# Interface swaps in a minibinder against a Sporosarcina MerR family regulator

The target is a MerR family transcriptional regulator from Sporosarcina.

Target sequence: MGKDKLRIGELADIAGVSKRTIDYYTNLNLLKPSRSDTGYRLFELSDVEQLDKISHLKGKGFSLEEINEKLAFPDTSEQVLEKALLVKSNLQELLVLLKRAERENSSIKESITHDTLPVIQALLQLLV

Starting binder sequence: SVFEAWLRVLQRTLVLVKEIIPLYQKMAREDPGKAPFANDIIAKFKKFKRELQKGIAGMKRLLA

Backbone model:
């Protein structure tokens, strides 16, 4: 199975939650898996992000009904959080690629690295 | 190739940076208590946006 589609057990392992929790959220329509040709449920990596958002809001004391509403109609802070997590992941990937470029292609390093690395590091501090 | 993978990540990052700046601007308008924080991160993202655009242009020349 490719990384684009996950069975329930794979999602549980990646997200650090139980299969029972995933089943419960699916029954409440907080998760919306597709079906394989043979009928078993298929989840996506974006469902890991959805589970993280649910856990964050539960930690703030919201009920699952309130969480469902907030995910359907996110306020500005929730929209910022969602986008900030995507930006953070992408910046971390850029740092990995910068380190590889330093060893493999100095021309890329000269084009990008001089002013970019301090800005990436500053942004990662602010987005945590 | 490594060059093409690098360019795709830079371009994807630029899209995300263009999307997050207006969200922080909206945060600053809606919540004055968060405005100093939001404005600081906006300034950093705008600087980063310029560096990304410069890096993308440089990478396209290397791939030409």
């Amino acid at each position: 199975m490719g990384k684009d589609k996950l069975r329930i057990g794979e999602l549980a392992d990646i997200a650090g939650v139980s299969k029972r929790t995933i089943d419960y959220y699916t029954n409440l329509n907080l998760l919306k898996p597709s079906r394989s040709d043979t009928g078993y449920r298929l989840f996506e990596l974006s469902d890991v992000e959805q589970l993280d958002k649910i856990s964050h809001l539960k930690g703030k004391g919201f009920s699952l009904e309130e969480i469902n509403e907030k995910l359907a109609f996110p306020d500005t802070s929730e929209q910022v959080l969602e986008k900030a997590l995507l930006v953070k992941s992408n910046l971390q990937e850029l740092l990995v690629l910068l380190k590889r470029a330093e060893r493999e292609n100095s021309s890329i390093k000269e084009s990008i690295t001089h002013d970019t690395l301090p800005v990436i590091q500053a942004l990662l501090q602010l987005l945590v | 190739s490594v060059f093409e993978a690098w360019l795709r990540v830079l371009q994807r990052t630029l899209v995300l940076v263009k999307e997050i700046i207006p969200l922080y601007q909206k945060m600053a308008r809606e919540d004055p208590g968060k405005a100093p924080f939001a404005n600081d991160i906006i300034a950093k993202f705008k600087k980063f946006k310029r560096e990304l655009q410069k890096g993308i242009a440089g990478m396209k020349r290397l791939l030409a």

Every structure here is a prediction, and every binding outcome is inferred from those models without any measurement.

## Step 1

Binder valine 9 and glutamate 19 are both swapped to tyrosine. Val9 rests against target Glu93, Leu94 and Leu97, while Glu19 forms a salt bridge with target Lys83. The pair is predicted to be strongly deleterious and is dropped. The variant cannot be placed reliably on the target, so crowding at position 9 and loss of the charge pair are only possible explanations.

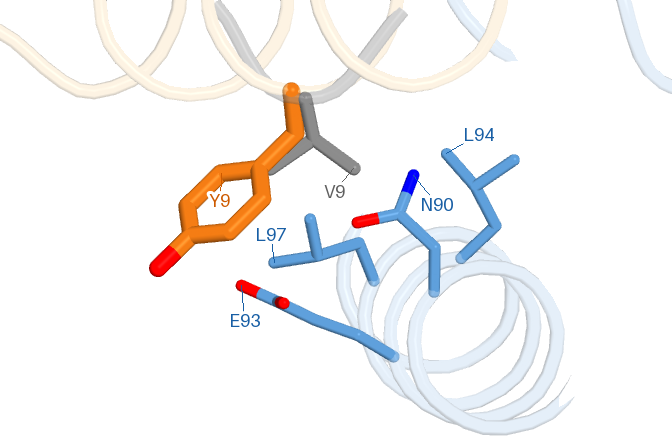
Valine 9 to tyrosine, overlaid on the earlier pose, with the old side chain gray, the new one orange and target Asn90, Glu93, Leu94 and Leu97 blue. Only one of the repeated predictions is pictured each time, with dashes for its possible hydrogen bonds; the text follows the consensus of the predictions, so the two can differ.

## Step 2

The swap is arginine 12 to histidine. Binder Arg12 hydrogen-bonds to target Asn90 and pairs with Glu93. The variant is predicted to bind far more weakly than the start. His12 keeps the hydrogen bond but loses the salt bridge, probably because histidine is shorter and mostly uncharged. Farther along the first helix, binder Lys26, Met27 and Glu30 lose their contacts with target Thr76 and Val80.

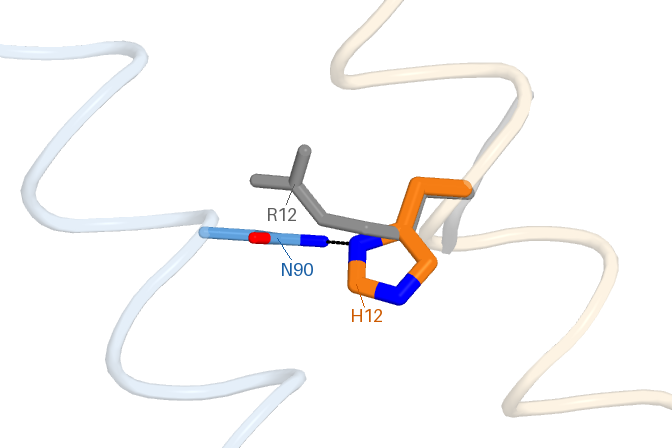
Arginine 12 to histidine, beside target Asn90.

## Step 3

This step combines phenylalanine 3 to threonine with tyrosine 24 to phenylalanine. The original rings touch target Ile108 and Val80, respectively. Weaker binding is predicted, and the start remains the running best. Phe24 still meets Val80, but Thr3 only grazes target Ile108 and Ile112. Binder Val2 and Leu62 gain contacts, while Lys26, Met27 and Glu30 lose theirs. Reduced nonpolar surface at position 3 may contribute, although neither swap is isolated.

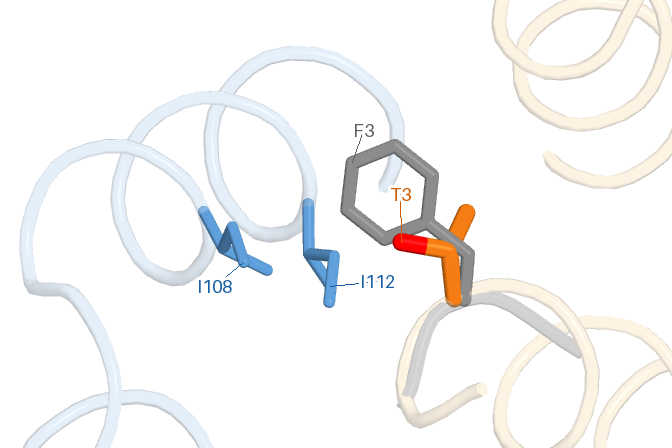
Phenylalanine 3 to threonine, with target Ile108 and Ile112.

## Step 4

Binder lysine 26, which lies against target Thr76, is swapped to aspartate. The change is predicted to be strongly deleterious. Asp26 finds no lasting partner, and binder Met27 and Glu30 disengage, although Leu62 reaches target Ser111. A negative charge may be unwelcome here, or aspartate's low helix propensity may unsettle this stretch.

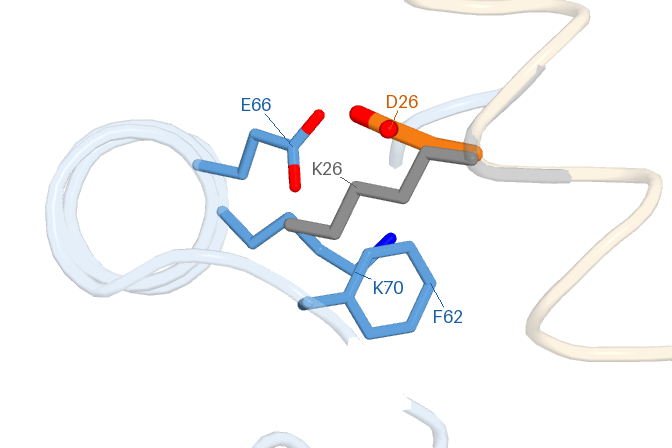
Lysine 26 to aspartate, with target Phe62, Glu66 and Lys70.

## Step 5

Leucine 23 to aspartate alters a binder side chain nestled among target Gln79, Val80 and Lys83. The variant is predicted to bind more weakly and is set aside. Asp23 touches Val80 and forms a salt bridge with Lys83, but binder Glu19 loses its own bridge to that lysine. The swap appears to trade one charge pair for another while giving up nonpolar packing.

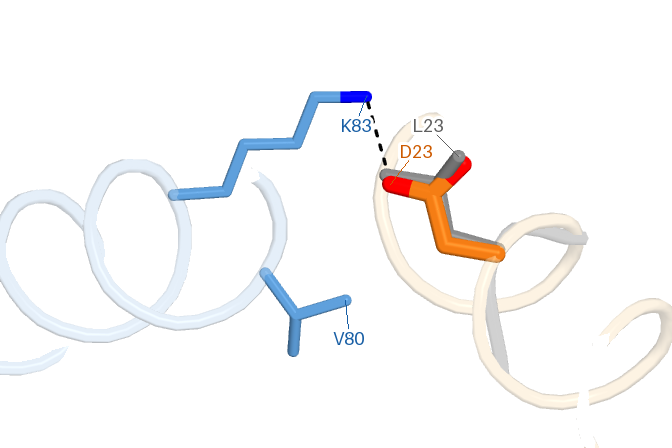
Leucine 23 to aspartate, beside target Val80 and Lys83.

## Step 6

The swaps are isoleucine 20 to leucine and leucine 23 to isoleucine. Binder Ile20 contacts target Lys83 and Ala84, next to the patch covered by Leu23. Predicted binding is much weaker than for the start. Leu20 meets target Val80 and Lys83, Ile23 retains only Val80, and binder Lys26, Met27 and Glu30 lose contact. Because these residues are isomers, side-chain shape probably matters here as well as hydrophobicity.

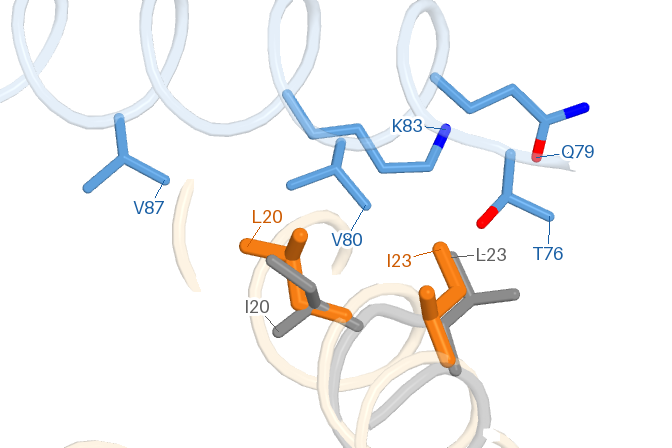
Isoleucine 20 to leucine and leucine 23 to isoleucine, with target Thr76, Gln79, Val80, Lys83 and Val87.

## Step 7

Binder phenylalanine 3 and methionine 59, both touching target Ile108, are each swapped to leucine. The combination is predicted to be deleterious and is not kept. Leu3 contacts target Ile108 and Ile112, and Leu59 meets Thr116, while the distant binder residues Met27 and Glu30 lose their partners. The local contacts do not explain the decline.

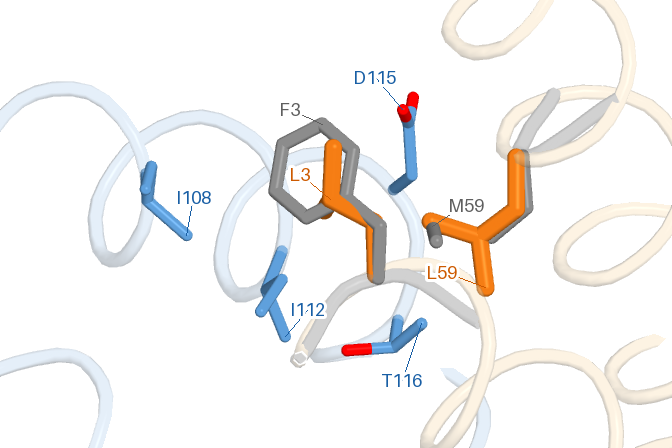
Phenylalanine 3 and methionine 59 to leucine, with target Ile108, Ile112, Asp115 and Thr116.

## Step 8

Phenylalanine 3 to valine accompanies arginine 12 to methionine. In the start, Phe3 leans on target Ile108, and Arg12 engages Asn90 and Glu93. The pair is predicted to be strongly deleterious. No dependable bound arrangement emerges. Methionine cannot reproduce arginine's polar interactions, a plausible cause given step 2, though Val3 may also contribute.

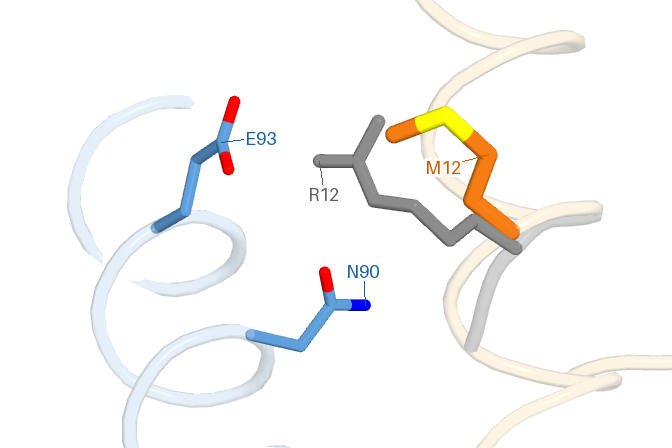
Arginine 12 to methionine, overlaid on the earlier pose beside target Asn90 and Glu93.

## Step 9

In the binder's second helix, phenylalanine 48 is swapped to alanine. Its ring contacts target Leu91, Thr116, Val119, Ile120 and Leu123. The variant is predicted to bind more tightly and becomes the running best. Ala48 only brushes target Ala122, Leu123 and Leu126, but binder Thr13 now reaches Leu123 and Leu16 reaches Lys83. Binder Lys26 and Glu30 loosen from target Thr76. Despite its extensive contacts, the ring may have prevented the helices from settling into a better fit.

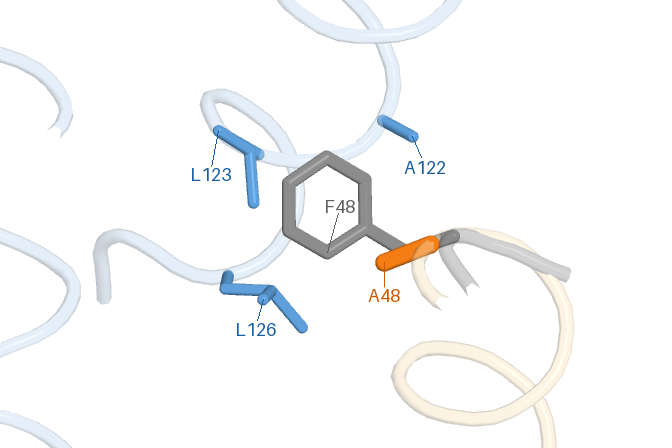
Phenylalanine 48 to alanine, with target Ala122, Leu123 and Leu126.

## Step 10

Isoleucine 20 to tyrosine and tyrosine 24 to isoleucine are made in the Ala48 design, where Ile20 touches target Lys83 and Tyr24 touches Val80. Far weaker binding is predicted. Tyr20 spreads over target Val80, Lys83 and Ala84, while Ile24 scarcely reaches Val80. Binder Leu16 loses Lys83 and Leu23 loses Val80, suggesting that the new ring may displace its neighbors.

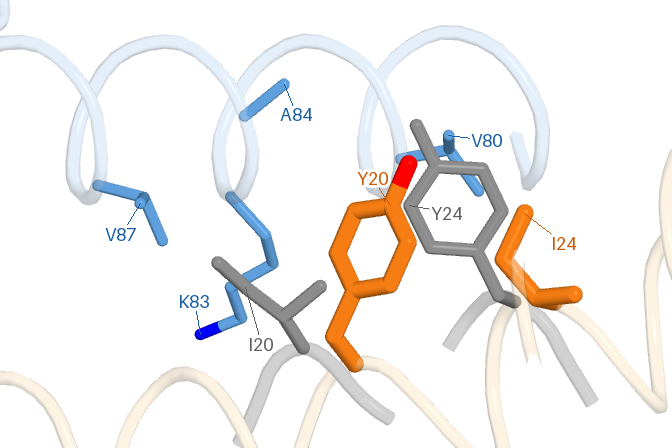
Isoleucine 20 to tyrosine and tyrosine 24 to isoleucine, with target Val80, Lys83, Ala84 and Val87.

## Step 11

The swaps are arginine 12 to asparagine and glutamate 51 to arginine. Binder Arg12 engages target Asn90 and Glu93, and Glu51 lies against Pro118, Val119 and Ala122. Together they are predicted to be strongly deleterious. The binder shifts, with Arg51 touching target Val119 and hydrogen-bonding to the Asp115 backbone. Asn12 touches target Leu86 and bonds to Asn90, but the Glu93 salt bridge is again missing, which likely contributes.

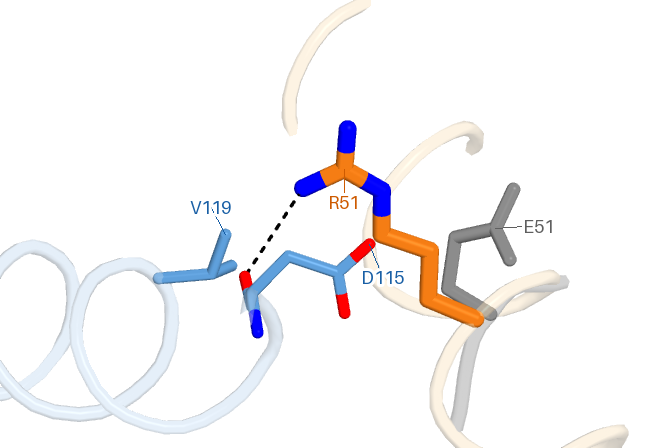
Glutamate 51 to arginine, beside target Asp115 and Val119.

## Step 12

This step pairs phenylalanine 3 to glycine with alanine 48 to leucine. Binder Phe3 covers target Ile108, Ser111 and Ile112, whereas Ala48 makes only marginal contact. The variant is predicted to bind more weakly, so the Ala48 design stays. Gly3 hardly meets the target. Leu48 contacts target Val119 and Leu123, but the contacts that binder Thr13 and Leu16 gained in step 9 disappear. This fits a penalty for bulk at position 48, although glycine may also destabilize the first helix.

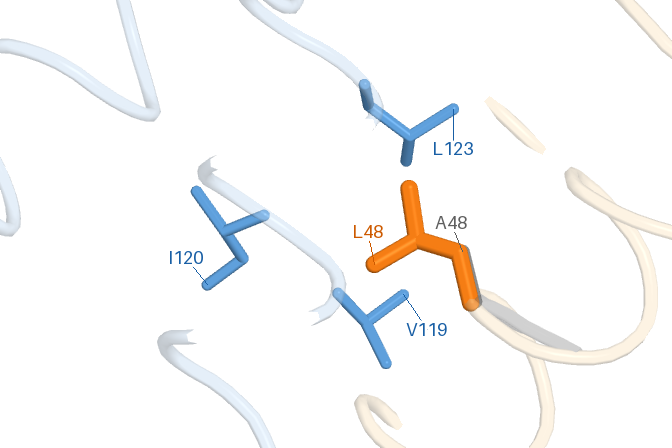
Alanine 48 to leucine, with target Val119, Ile120 and Leu123.

## Step 13

Binder isoleucine 20 and leucine 23 are both swapped to phenylalanine. Each touches target Lys83, and Leu23 also meets Thr76, Gln79 and Val80. The predicted effect is strongly deleterious. Phe20 keeps Lys83, but Phe23 retains only Thr76 and Val80, and binder Leu16, Glu19 and Tyr24 lose packing. The paired rings seem too bulky for this surface.

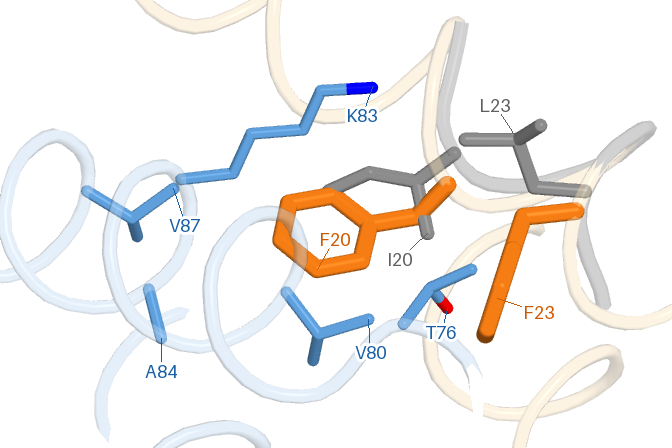
Isoleucine 20 and leucine 23 to phenylalanine, with target Thr76, Val80, Lys83, Ala84 and Val87.

## Step 14

The swap is lysine 26 to glutamine. In the running best, Lys26 only skims target Thr76. The change is predicted to be neutral and is not carried forward. Gln26 is equally peripheral. A positive charge therefore seems dispensable in this design, and the penalty in step 4 may reflect aspartate itself.

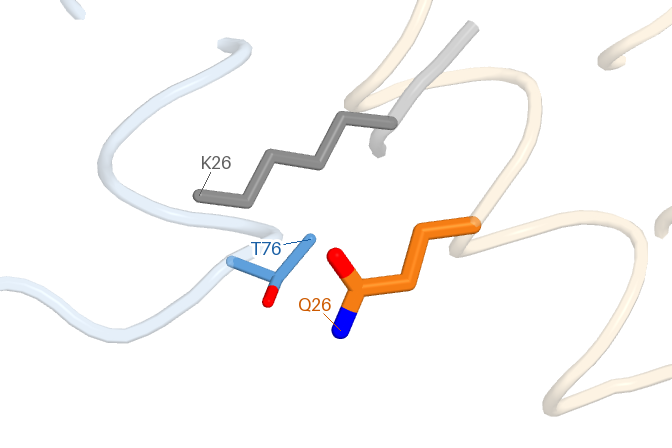
Lysine 26 to glutamine, beside target Thr76.

## Step 15

Tryptophan 6 to isoleucine accompanies valine 17 to alanine. Binder Trp6 spans target Leu94, Leu97, Leu98, Ile112, Thr116 and Ile120, while Val17 lightly contacts Val87. The pair is predicted to be beneficial, giving a new running best. Ile6 keeps Leu94 and Leu97, and Ala17 has no stable target contact. Binder Val2 gains target Leu97 and Arg100, and binder Leu10 gains Val119, though some packing elsewhere is lost. Smaller side chains may let their neighbors approach, but the credit cannot be divided.

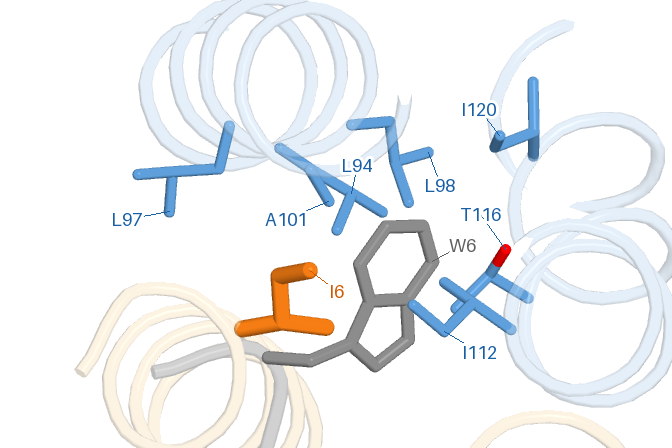
Tryptophan 6 to isoleucine, with target Leu94, Leu97, Leu98, Ala101, Ile112, Thr116 and Ile120.

## Step 16

The swaps are phenylalanine 3 to leucine and isoleucine 41 to lysine. Binder Phe3 now touches target Ala101, Ile108 and Ile112, and Ile41 just reaches Leu126. Tighter binding is predicted, and both swaps are kept. Leu3 rests on Ile112, Lys41 hydrogen-bonds to the backbone of target Leu126 and Val128, and binder Leu62 gains Ser111. Lysine's amino group plausibly suits the exposed carbonyls where the target helix ends, although its effect is not isolated.

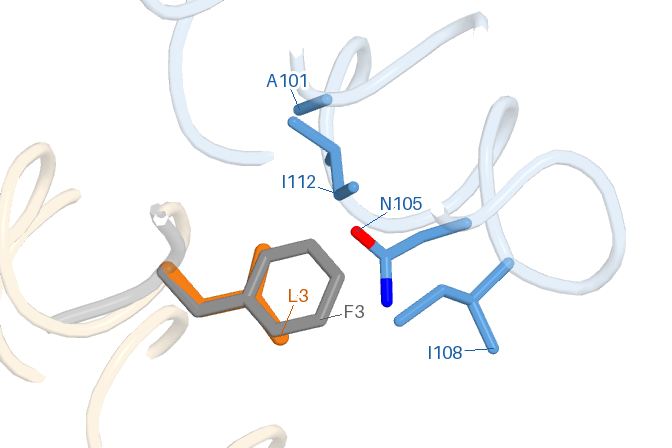
Phenylalanine 3 to leucine, with target Ala101, Asn105, Ile108 and Ile112.

## Resulting design and target preferences

The overall best design comes from step 16 and carries Leu3, Ile6, Ala17, Lys41 and Ala48. It is predicted to bind far more tightly than the start, with a confidently modelled interface.

Final binder sequence: SVLEAILRVLQRTLVLAKEIIPLYQKMAREDPGKAPFANDKIAKFKKAKRELQKGIAGMKRLLA

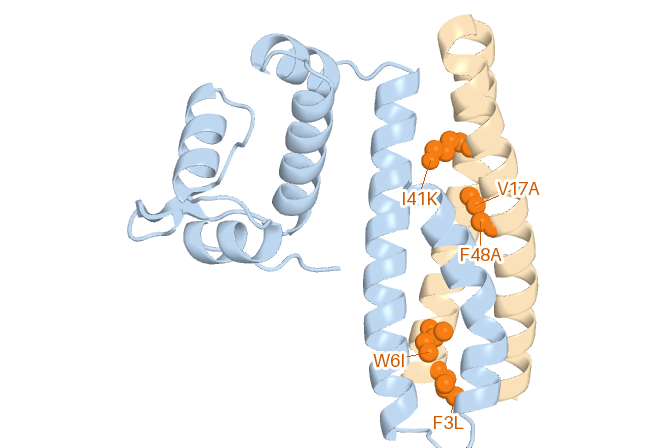
The whole final complex, with the target pale blue, the binder pale orange and side chains that differ from the start as orange spheres.

The predictions favor a largely aliphatic face on the binder's first helix. Ile6 and Val9 cover the region around target Leu94, Leu16 meets Leu86 and Val87, and Ile20 and Leu23 fit the patch around Val80 and Lys83. Charged partners flank this face: binder Arg12 for target Asn90 and Glu93, and binder Glu19 for Lys83. Every variant lacking Arg12 is predicted to bind far more weakly.

On the second helix, the models favor a small residue at position 48, the only gain traced to a single swap. Lysine at 41 with leucine at 3, and isoleucine at 6 with alanine at 17, are supported as pairs.

The predictions argue against aspartate at 23 or 26, paired tyrosines at 9 and 19, and the tested combinations that add rings or alter branching at 20 and 23. Overall, they favor keeping the charge pairs and using small or medium nonpolar side chains at 6 and 48, even though large aromatic residues there touch more of the target.